Designing a nanobody against a Corynebacterium DUF3263 domain-containing protein

The target is a DUF3263 domain-containing protein from Corynebacterium.

Target sequence: MDDDQAEADAADGGIVFDDAALLAFEKAHPRPSGKKDDLIRERGLTPVSYYQRLNKLIDTAWAREKYPVMLAQLERLRKI

Starting nanobody, numbered sequentially along the chain: EVQLVESGGGLVQAGGSLRLSCVASGITLSRWFVAWYRQPPGNERDWVATIYGGLPYYADSVKGRFTVSRDNAKNTLYLQMNSLEPEDTATYYCWDGYGSIWGQGTLVTVSS

The predicted pose of the binder on its target:
């Protein structure tokens, strides 16, 4: 009954995706938009905290293993 | 020490224009995600515009009126605001998604 929603992003004080759900969301909604931000808010994050979480995940090996094409693209986008 | 410093805000009449600047020091502005947000008085901080992977994106409320750009040699993000309306009154902040930091903000007041 109790979904494990607690404390996945406690530092920001919201109900949040777990990391896998956040990456799946980014795959489904890759481009910034007002609609994307609204969907993020519906899931209990601020858009800023969402992107902070995504930025940390780009550096992890498991995310690159799970979503190799998307993470390669995101890493290219971070680099100058 | 890492800082983002916004400037260029002020009082302007409706229909007017302003250009905001955000200068980064201690970090290179992210190529991935750098953005302008704004906080109207008594309201939440709202997204305005982003450069994401070198391409600009805008909130619907500012499309066609605002232009975001960057100058990598100056480590600076810009927001050109044209056709300003009273509803654009807010403190404007820049944010770098890679460094996860905010600037201090610059106040824009648009009088009718």
């Amino acid at each position: 009954m109790d979904d494990d929603q607690a404390e996945a992003d406690a530092a920001d004080g919201g109900i949040v995706f777990d990391d896998a759900a956040l990456l799946a969301f980014e795959k489904a909604h890759p481009r910034p938009s007002g609609k994307k931000d609204d969907l993020i808010r519906e899931r209990g994050l601020t858009p800023v905290s969402y992107y902070q979480r995504l930025n940390k995940l780009i550096d992890t090996a498991w995310a690159r293993e799970k979503y190799p094409v998307m993470l390669a693209q995101l890493e290219r986008l971070r680099k100058i | 020490e890492v800082q983002l410093v916004e400037s260029g805000g002020g009082l302007v009449q409706a229909g007017g224009s302003l250009r905001l600047s955000c200068v980064a020091s201690g970090i290179t502005l992210s190529r991935w995600f750098v953005a302008w947000y704004r906080q109207p008085p008594g309201n939440e901080r709202d997204w305005v515009a982003t450069i994401y992977g070198g391409l600009p994106y805008y909130a619907d409320s500012v499309k066609g009126r605002f232009t975001v750009s960057r100058d990598n040699a100056k480590n600076t993000l810009y927001l050109q605001m044209n056709s300003l309306e009273p509803e654009d009154t807010a403190t404007y902040y820049c944010w770098d998604g890679y460094g996860s930091i905010w600037g201090q903000g610059t106040l824009v007041t648009v009088s009718s």

All structures and binding effects described here are computed predictions, and none has been measured.

The first candidate swaps the binder's Tyr52 to Ala in CDR2 and Ser100 to Asn in CDR3, and is expected to be a weaker binder than its parent, the starting design. In the parent, Tyr52 hydrogen-bonds to target Glu26 and rests against target Pro32 and Leu77, while Ser100 hydrogen-bonds to target Gln52. The candidate cannot be placed reliably on the target. Losing the tyrosine's ring and hydroxyl is a plausible cause, but the two swaps cannot be separated, and neither is kept.

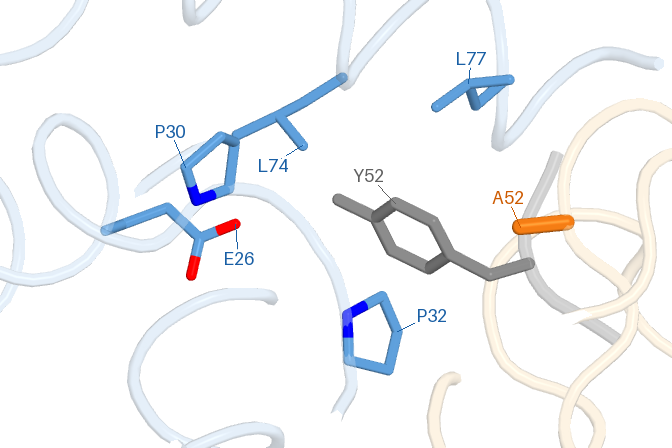
Binder Tyr52 to Ala, with the old side chain gray, the new one orange and target residues including Glu26, Pro32 and Leu77 blue. Throughout, dashed lines are the polar contacts of just the one model drawn; only those that persist from model to model count as bonds in the text.

With Leu29 to Tyr in CDR1 and Gly97 to Phe in CDR3, the modelled interface deteriorates. Leu29 has no consistent contact in the parent, and Gly97 only grazes target Asn55. No dependable binding mode emerges, and such sparse contacts do not explain why. The added rings may crowd or reshape their loops. The parent stays.

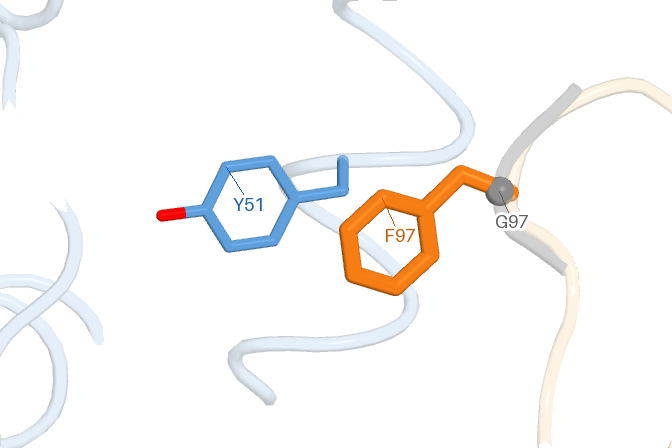
Binder Gly97 to Phe near target Tyr51, with the candidate superimposed on the parent's pose.

Phe33 to Tyr in CDR1 is predicted to be beneficial. Both rings lie against Tyr51 on a target helix, so the contacts show no obvious source for the gain. Perhaps the hydroxyl suits a partly exposed edge of the site while the aromatic packing is preserved. This candidate becomes the parent.

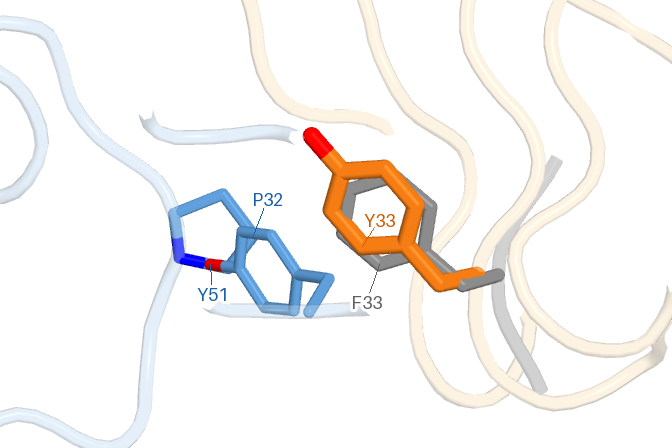
Binder Phe33 to Tyr beside target Pro32 and Tyr51.

In CDR3, Trp95 to Phe is predicted to be harmful. The tryptophan spans Val48, Tyr51 and Gln52 along the target helix, whereas phenylalanine reaches only Val48. Elsewhere, binder Tyr37, Trp47 and Thr50 pick up contacts with target Pro47, Asp37 and Pro32, respectively, but these apparently do not make up for the broad face of the indole. Trp95 is retained.

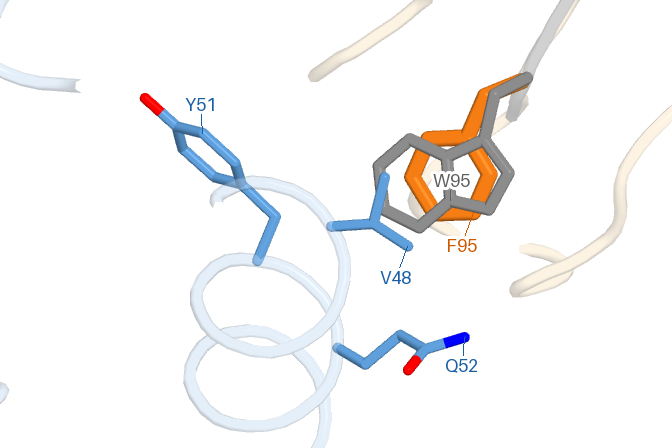
Binder Trp95 to Phe with target Val48, Tyr51 and Gln52.

A candidate carrying Ser30 to Thr and Arg31 to Asp, both in CDR1, is expected to be a much stronger binder. Ser30 has no stable partner, but Thr30 leans on target Arg78. The binder's Arg31 touches target Ile80, while Asp31 instead sits against target Leu77 and forms a hydrogen bond with it, backbone to backbone. Replacing a positive charge with a negative one near target Arg78 and Lys79 may help the loop settle, although neither swap can be credited alone. Both are carried forward in the new parent.

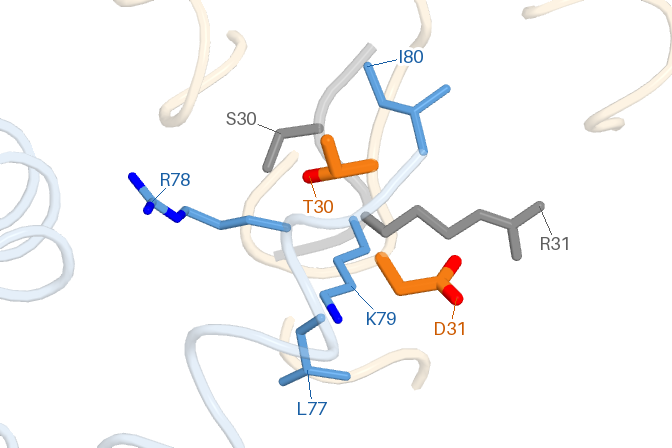
Binder Ser30 to Thr and Arg31 to Asp alongside target Leu77, Arg78, Lys79 and Ile80.

At the same CDR1 site, Asp31 to Ile is predicted to be deleterious. Isoleucine touches target Leu77 and Ile80, but its main chain no longer hydrogen-bonds to Leu77, and binder Thr28 loses contact with Ile80. A side chain can influence a bond made entirely by backbone atoms, here presumably by shifting how the loop sits. Asp31 stays.

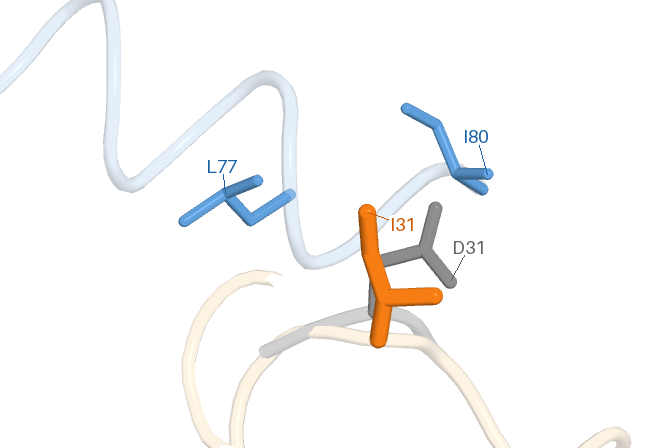
Binder Asp31 to Ile next to target Leu77 and Ile80.

Gly99 to Arg in CDR3 is predicted to be neutral. Neither residue engages the target consistently, which probably explains why so different a side chain is tolerated. There is some rearrangement elsewhere: binder Thr30 gains a hydrogen bond to the backbone of target Leu77, and binder Trp32 trades target Tyr51 for Leu74. With no clear benefit, the swap is not adopted.

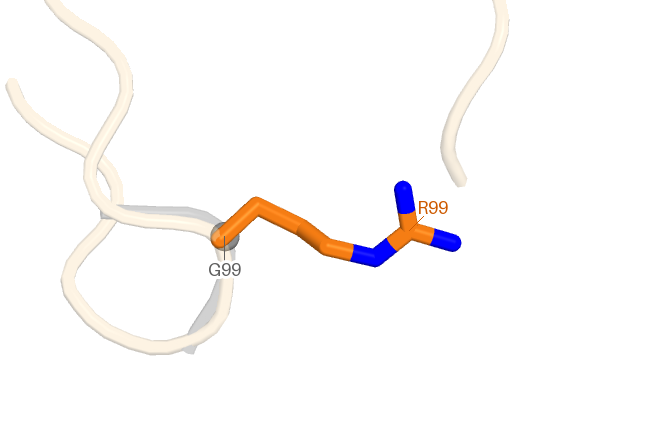
Binder Gly99 to Arg, with no target residue near enough to be drawn.

When CDR2 takes both Tyr52 to Ile and Tyr57 to Gln, the modelled interface deteriorates sharply. In the parent, both tyrosines lie against Pro32 in a target loop, with Tyr57 also touching target Arg31 and Tyr52 hydrogen-bonding to target Glu26. The candidate finds no convincing placement. Aromatic faces pack well with proline rings, so removing both may undo this side of the interface, though the share of each is unknown. The parent is unchanged.

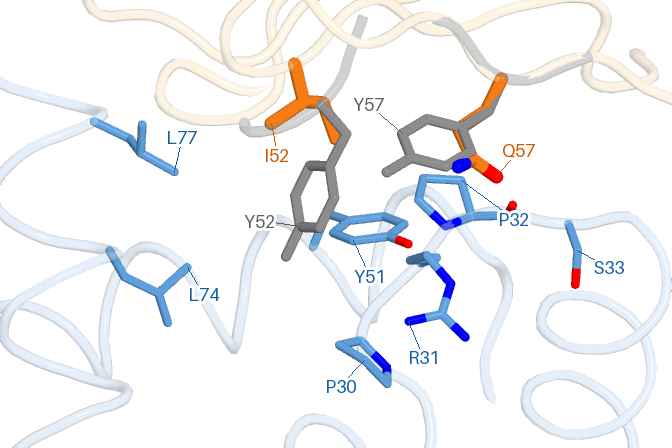
Binder Tyr52 to Ile and Tyr57 to Gln overlaid on the parent's pose, near target Arg31, Pro32 and Leu77.

Trp32 to Glu in CDR1 is predicted to be very harmful. The tryptophan nestles among target Tyr51, Leu54, Asn55, Ile58, Leu77 and Arg78, and its backbone hydrogen-bonds to that of Leu77. With glutamate, the complex cannot be modelled with confidence. This groove between helices is largely hydrophobic, and burying a carboxylate there is likely to be costly even with an arginine nearby. The swap is dropped.

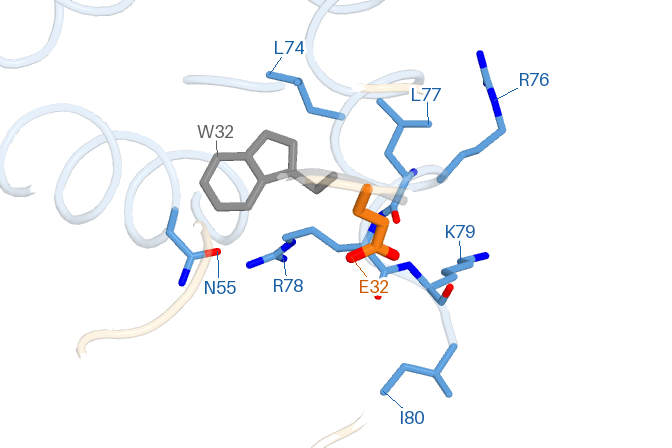
Binder Trp32 to Glu overlaid on the parent's pose, with target Asn55, Leu74, Leu77 and Arg78 among the residues shown.

The candidate with Tyr52 to Trp in CDR2 is expected to be a weaker binder. The indole keeps the contact with target Pro32 and reaches Leu74 and Leu77, but hydrogen-bonds to the backbone of target Pro30 in place of Glu26. Binder Thr30 gains a bond to the Leu77 backbone, while binder Trp32 exchanges target Tyr51 for Leu74 and binder Tyr37 loses target Val48. The extra bulk seems not to repay the lost Glu26 bond and the shifted packing, so Tyr52 stays.

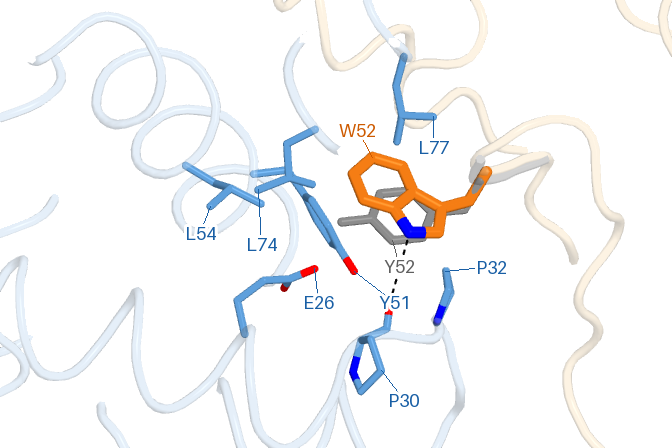
Binder Tyr52 to Trp among target Glu26, Pro30, Pro32, Leu74 and Leu77.

Swapping Tyr98 to Trp in CDR3 is predicted to be deleterious. Either residue makes a backbone hydrogen bond to target Asn55 and lies along target Arg78, so the contacts leave the difference unexplained. The parent keeps its tyrosine.

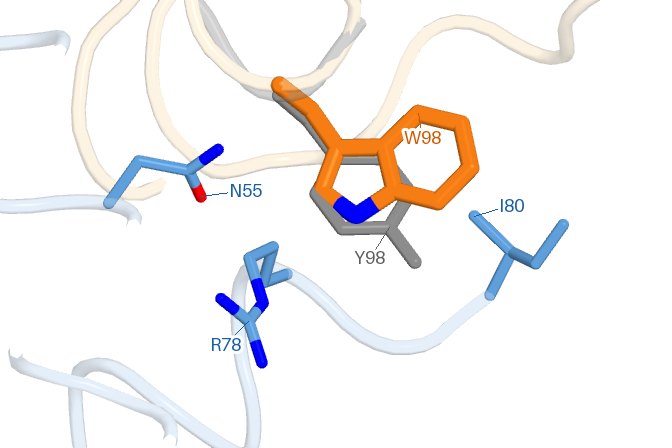
Binder Tyr98 to Trp with target Asn55, Arg78 and Ile80.

Tyr33 to Val in CDR1, combined with Ser100 to Gly in CDR3, is predicted to be harmful. Valine still touches target Tyr51, but glycine gives up the serine's hydrogen bond to target Gln52. The effect spreads, with binder Tyr52 losing its bond to target Glu26 and binder Trp95 parting from Gln52. Either smaller residue could be loosening the fit, and neither is carried forward.

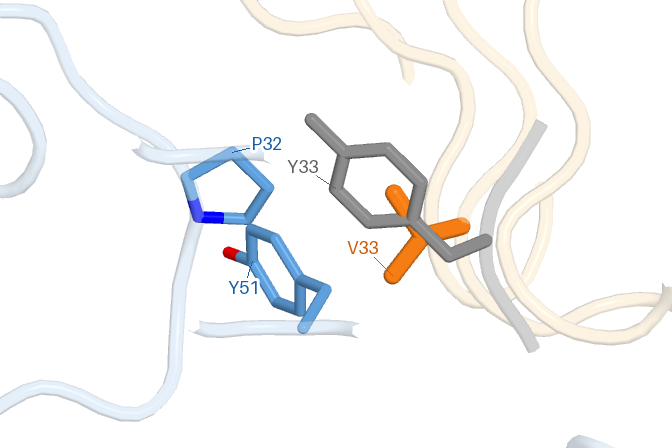
Binder Tyr33 to Val beside target Pro32 and Tyr51.

With Tyr52 to Glu in CDR2, the candidate is expected to be a far weaker binder. It has no reliable bound arrangement to inspect, but the parent suggests a reason. The swap removes the ring next to target Pro32 and replaces a hydrogen-bond donor to target Glu26 with a negative charge that would probably repel it. The parent stands.

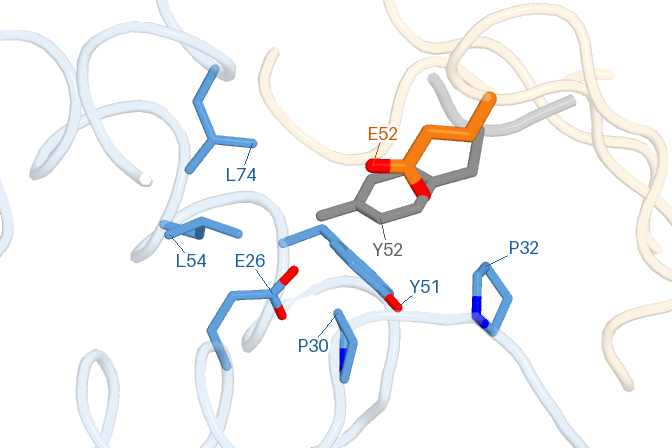
Binder Tyr52 to Glu superimposed on the parent's pose, near target Glu26, Pro30, Pro32 and Tyr51.

Gly53 to Met in CDR2 and Ser100 to Lys in CDR3 are together predicted to be strongly deleterious. In the parent, Gly53 just brushes target Leu77, and Ser100 hydrogen-bonds to target Gln52. The candidate's position on the target is left uncertain. There may be too little room for a long side chain at one or both sites, but the pair does not reveal which. Both swaps are discarded.

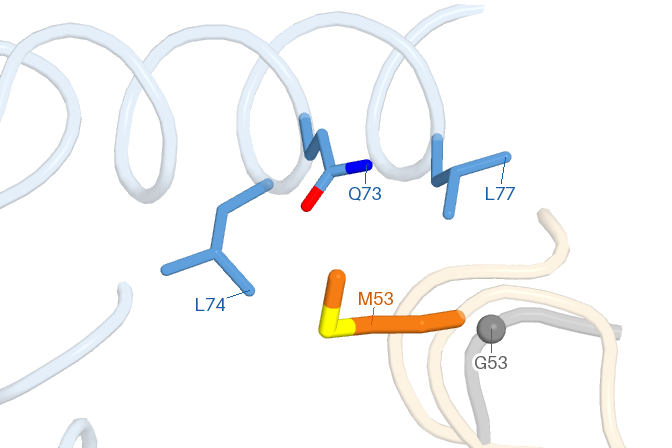
Binder Gly53 to Met with target Gln73, Leu74 and Leu77.

After Tyr33 to Met in CDR1, the modelled interface deteriorates greatly. Methionine still meets target Tyr51, yet binder Asp31 loses its backbone hydrogen bond with target Leu77, and binder Tyr37 and Trp95 lose target Val48 and Gln52, respectively. These scattered losses suggest that a rigid ring at position 33 braces the surrounding interface in a way a flexible chain cannot. Tyr33 is retained.

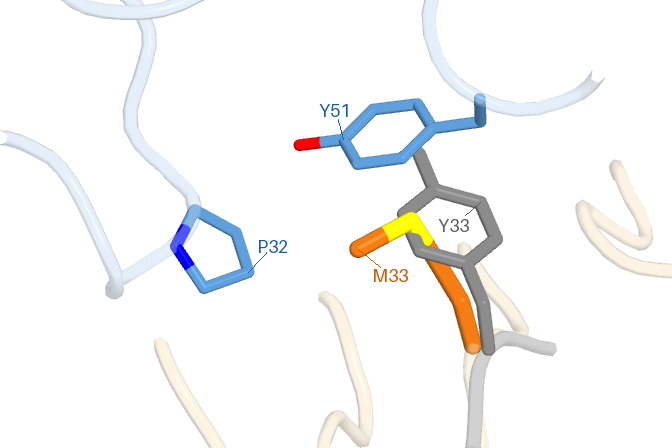
Binder Tyr33 to Met next to target Pro32 and Tyr51.

Trp32 to Tyr in CDR1 is predicted to be helpful. Tyrosine preserves the packing with target Leu54, Asn55, Ile58 and Arg78, along with the main-chain hydrogen bond to Leu77. It gives up packing against target Tyr51 and Leu77, but adds hydrogen bonds to the backbone of Tyr51 and Asn55. The likely advantage is a ring that still occupies the groove while bringing a hydroxyl to the helix backbone. This candidate becomes the parent.

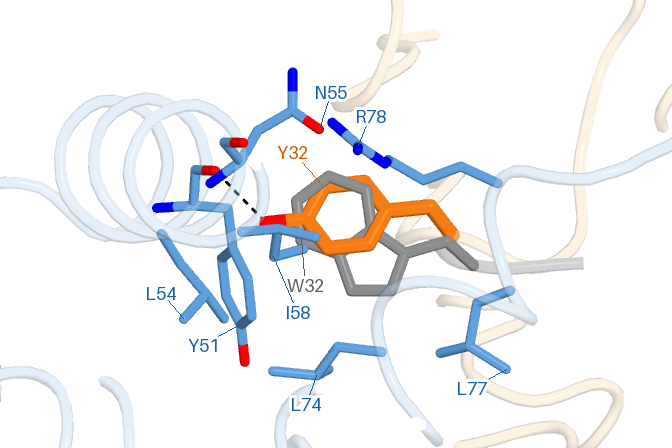
Binder Trp32 to Tyr among target Tyr51, Leu54, Asn55, Ile58, Leu77 and Arg78.

Pairing Tyr32 to Ile with Tyr33 to His in CDR1 gives what is expected to be a much weaker binder. In the parent, Tyr32 holds the groove through packing and hydrogen bonds, and Tyr33 touches both Pro32 and Tyr51 of the target. No trustworthy complex emerges for the candidate. Isoleucine lacks the reach and the hydroxyl of tyrosine, and histidine offers a smaller, more polar ring, so either could contribute. Neither is kept.

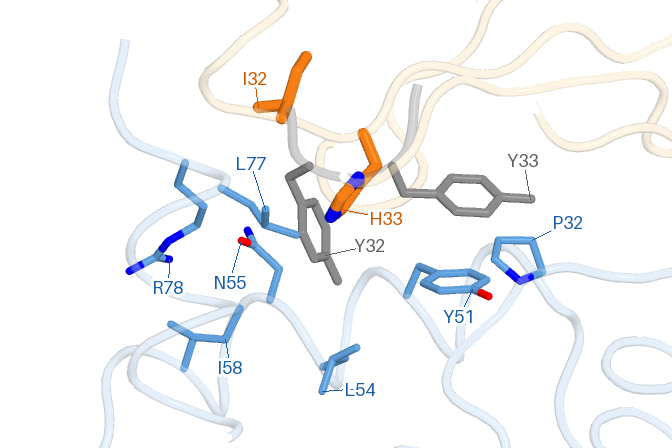
Binder Tyr32 to Ile and Tyr33 to His overlaid on the parent's pose, with target residues including Pro32, Tyr51, Asn55 and Leu77.

Tyr57 to Leu in CDR2 is predicted to be severely harmful. The tyrosine covers Arg31 and Pro32 of the target loop, and with leucine the nanobody has no well-defined placement. Hydrophobicity alone appears insufficient here, probably because a branched side chain cannot present a flat face to arginine and proline. The parent keeps Tyr57.

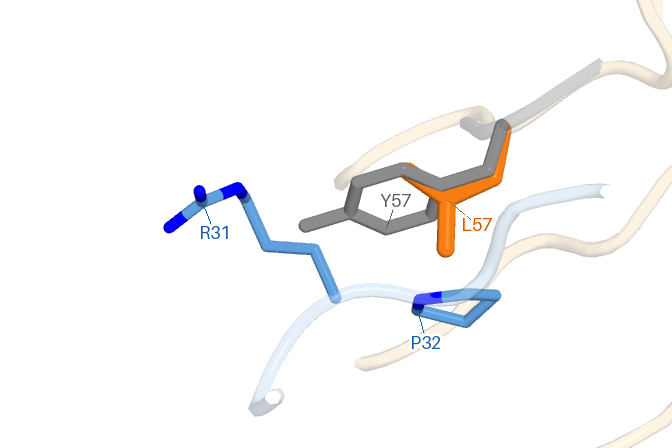
Binder Tyr57 to Leu superimposed on the parent's pose, beside target Arg31 and Pro32.

The best design overall carries Ser30 to Thr, Arg31 to Asp, Trp32 to Tyr and Phe33 to Tyr, all in CDR1. It is expected to be a much stronger binder than the starting nanobody, and its interface is modelled with confidence.

Final sequence: EVQLVESGGGLVQAGGSLRLSCVASGITLTDYYVAWYRQPPGNERDWVATIYGGLPYYADSVKGRFTVSRDNAKNTLYLQMNSLEPEDTATYYCWDGYGSIWGQGTLVTVSS

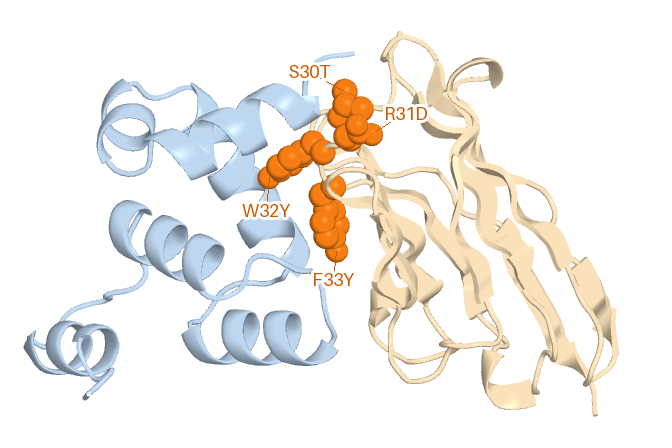
The whole final complex, with the target pale blue, the binder pale orange and the side chains that differ from the start as orange spheres.

Against this target, the predictions favor aromatic side chains, each sized to its site. At binder position 32, tyrosine is preferred even to tryptophan, occupying the groove by target Leu54 and Ile58 while hydrogen-bonding to the helix backbone. Position 33 also favors tyrosine, against target Tyr51 and Pro32. The target loop around Pro32 is best met by tyrosines at binder positions 52 and 57, the former also bonding to target Glu26. At binder position 95, tryptophan covers target Val48, Tyr51 and Gln52 more fully than phenylalanine. Framework residues complete the surface, with Trp47 on the target loop and Tyr37 and Trp102 at target Val48, although no swap tests them.

Around this core, the predictions favor binder Thr30 and Asp31 as a pair by the target's basic C-terminal end, with the CDR1 backbone hydrogen-bonded to target Leu77. They also favor keeping binder Tyr98. The case for Ser100, which still touches target Gln52 in the final design, and for Leu29, Gly53 and Gly97 is less certain, because these change only in paired swaps. Position 99 tolerates arginine without gain. The predictions argue against glutamate at binder positions 32 and 52, nonaromatic replacements at 33 and 57, isoleucine at 31, and enlarging the tyrosine at 52 or 98 to tryptophan.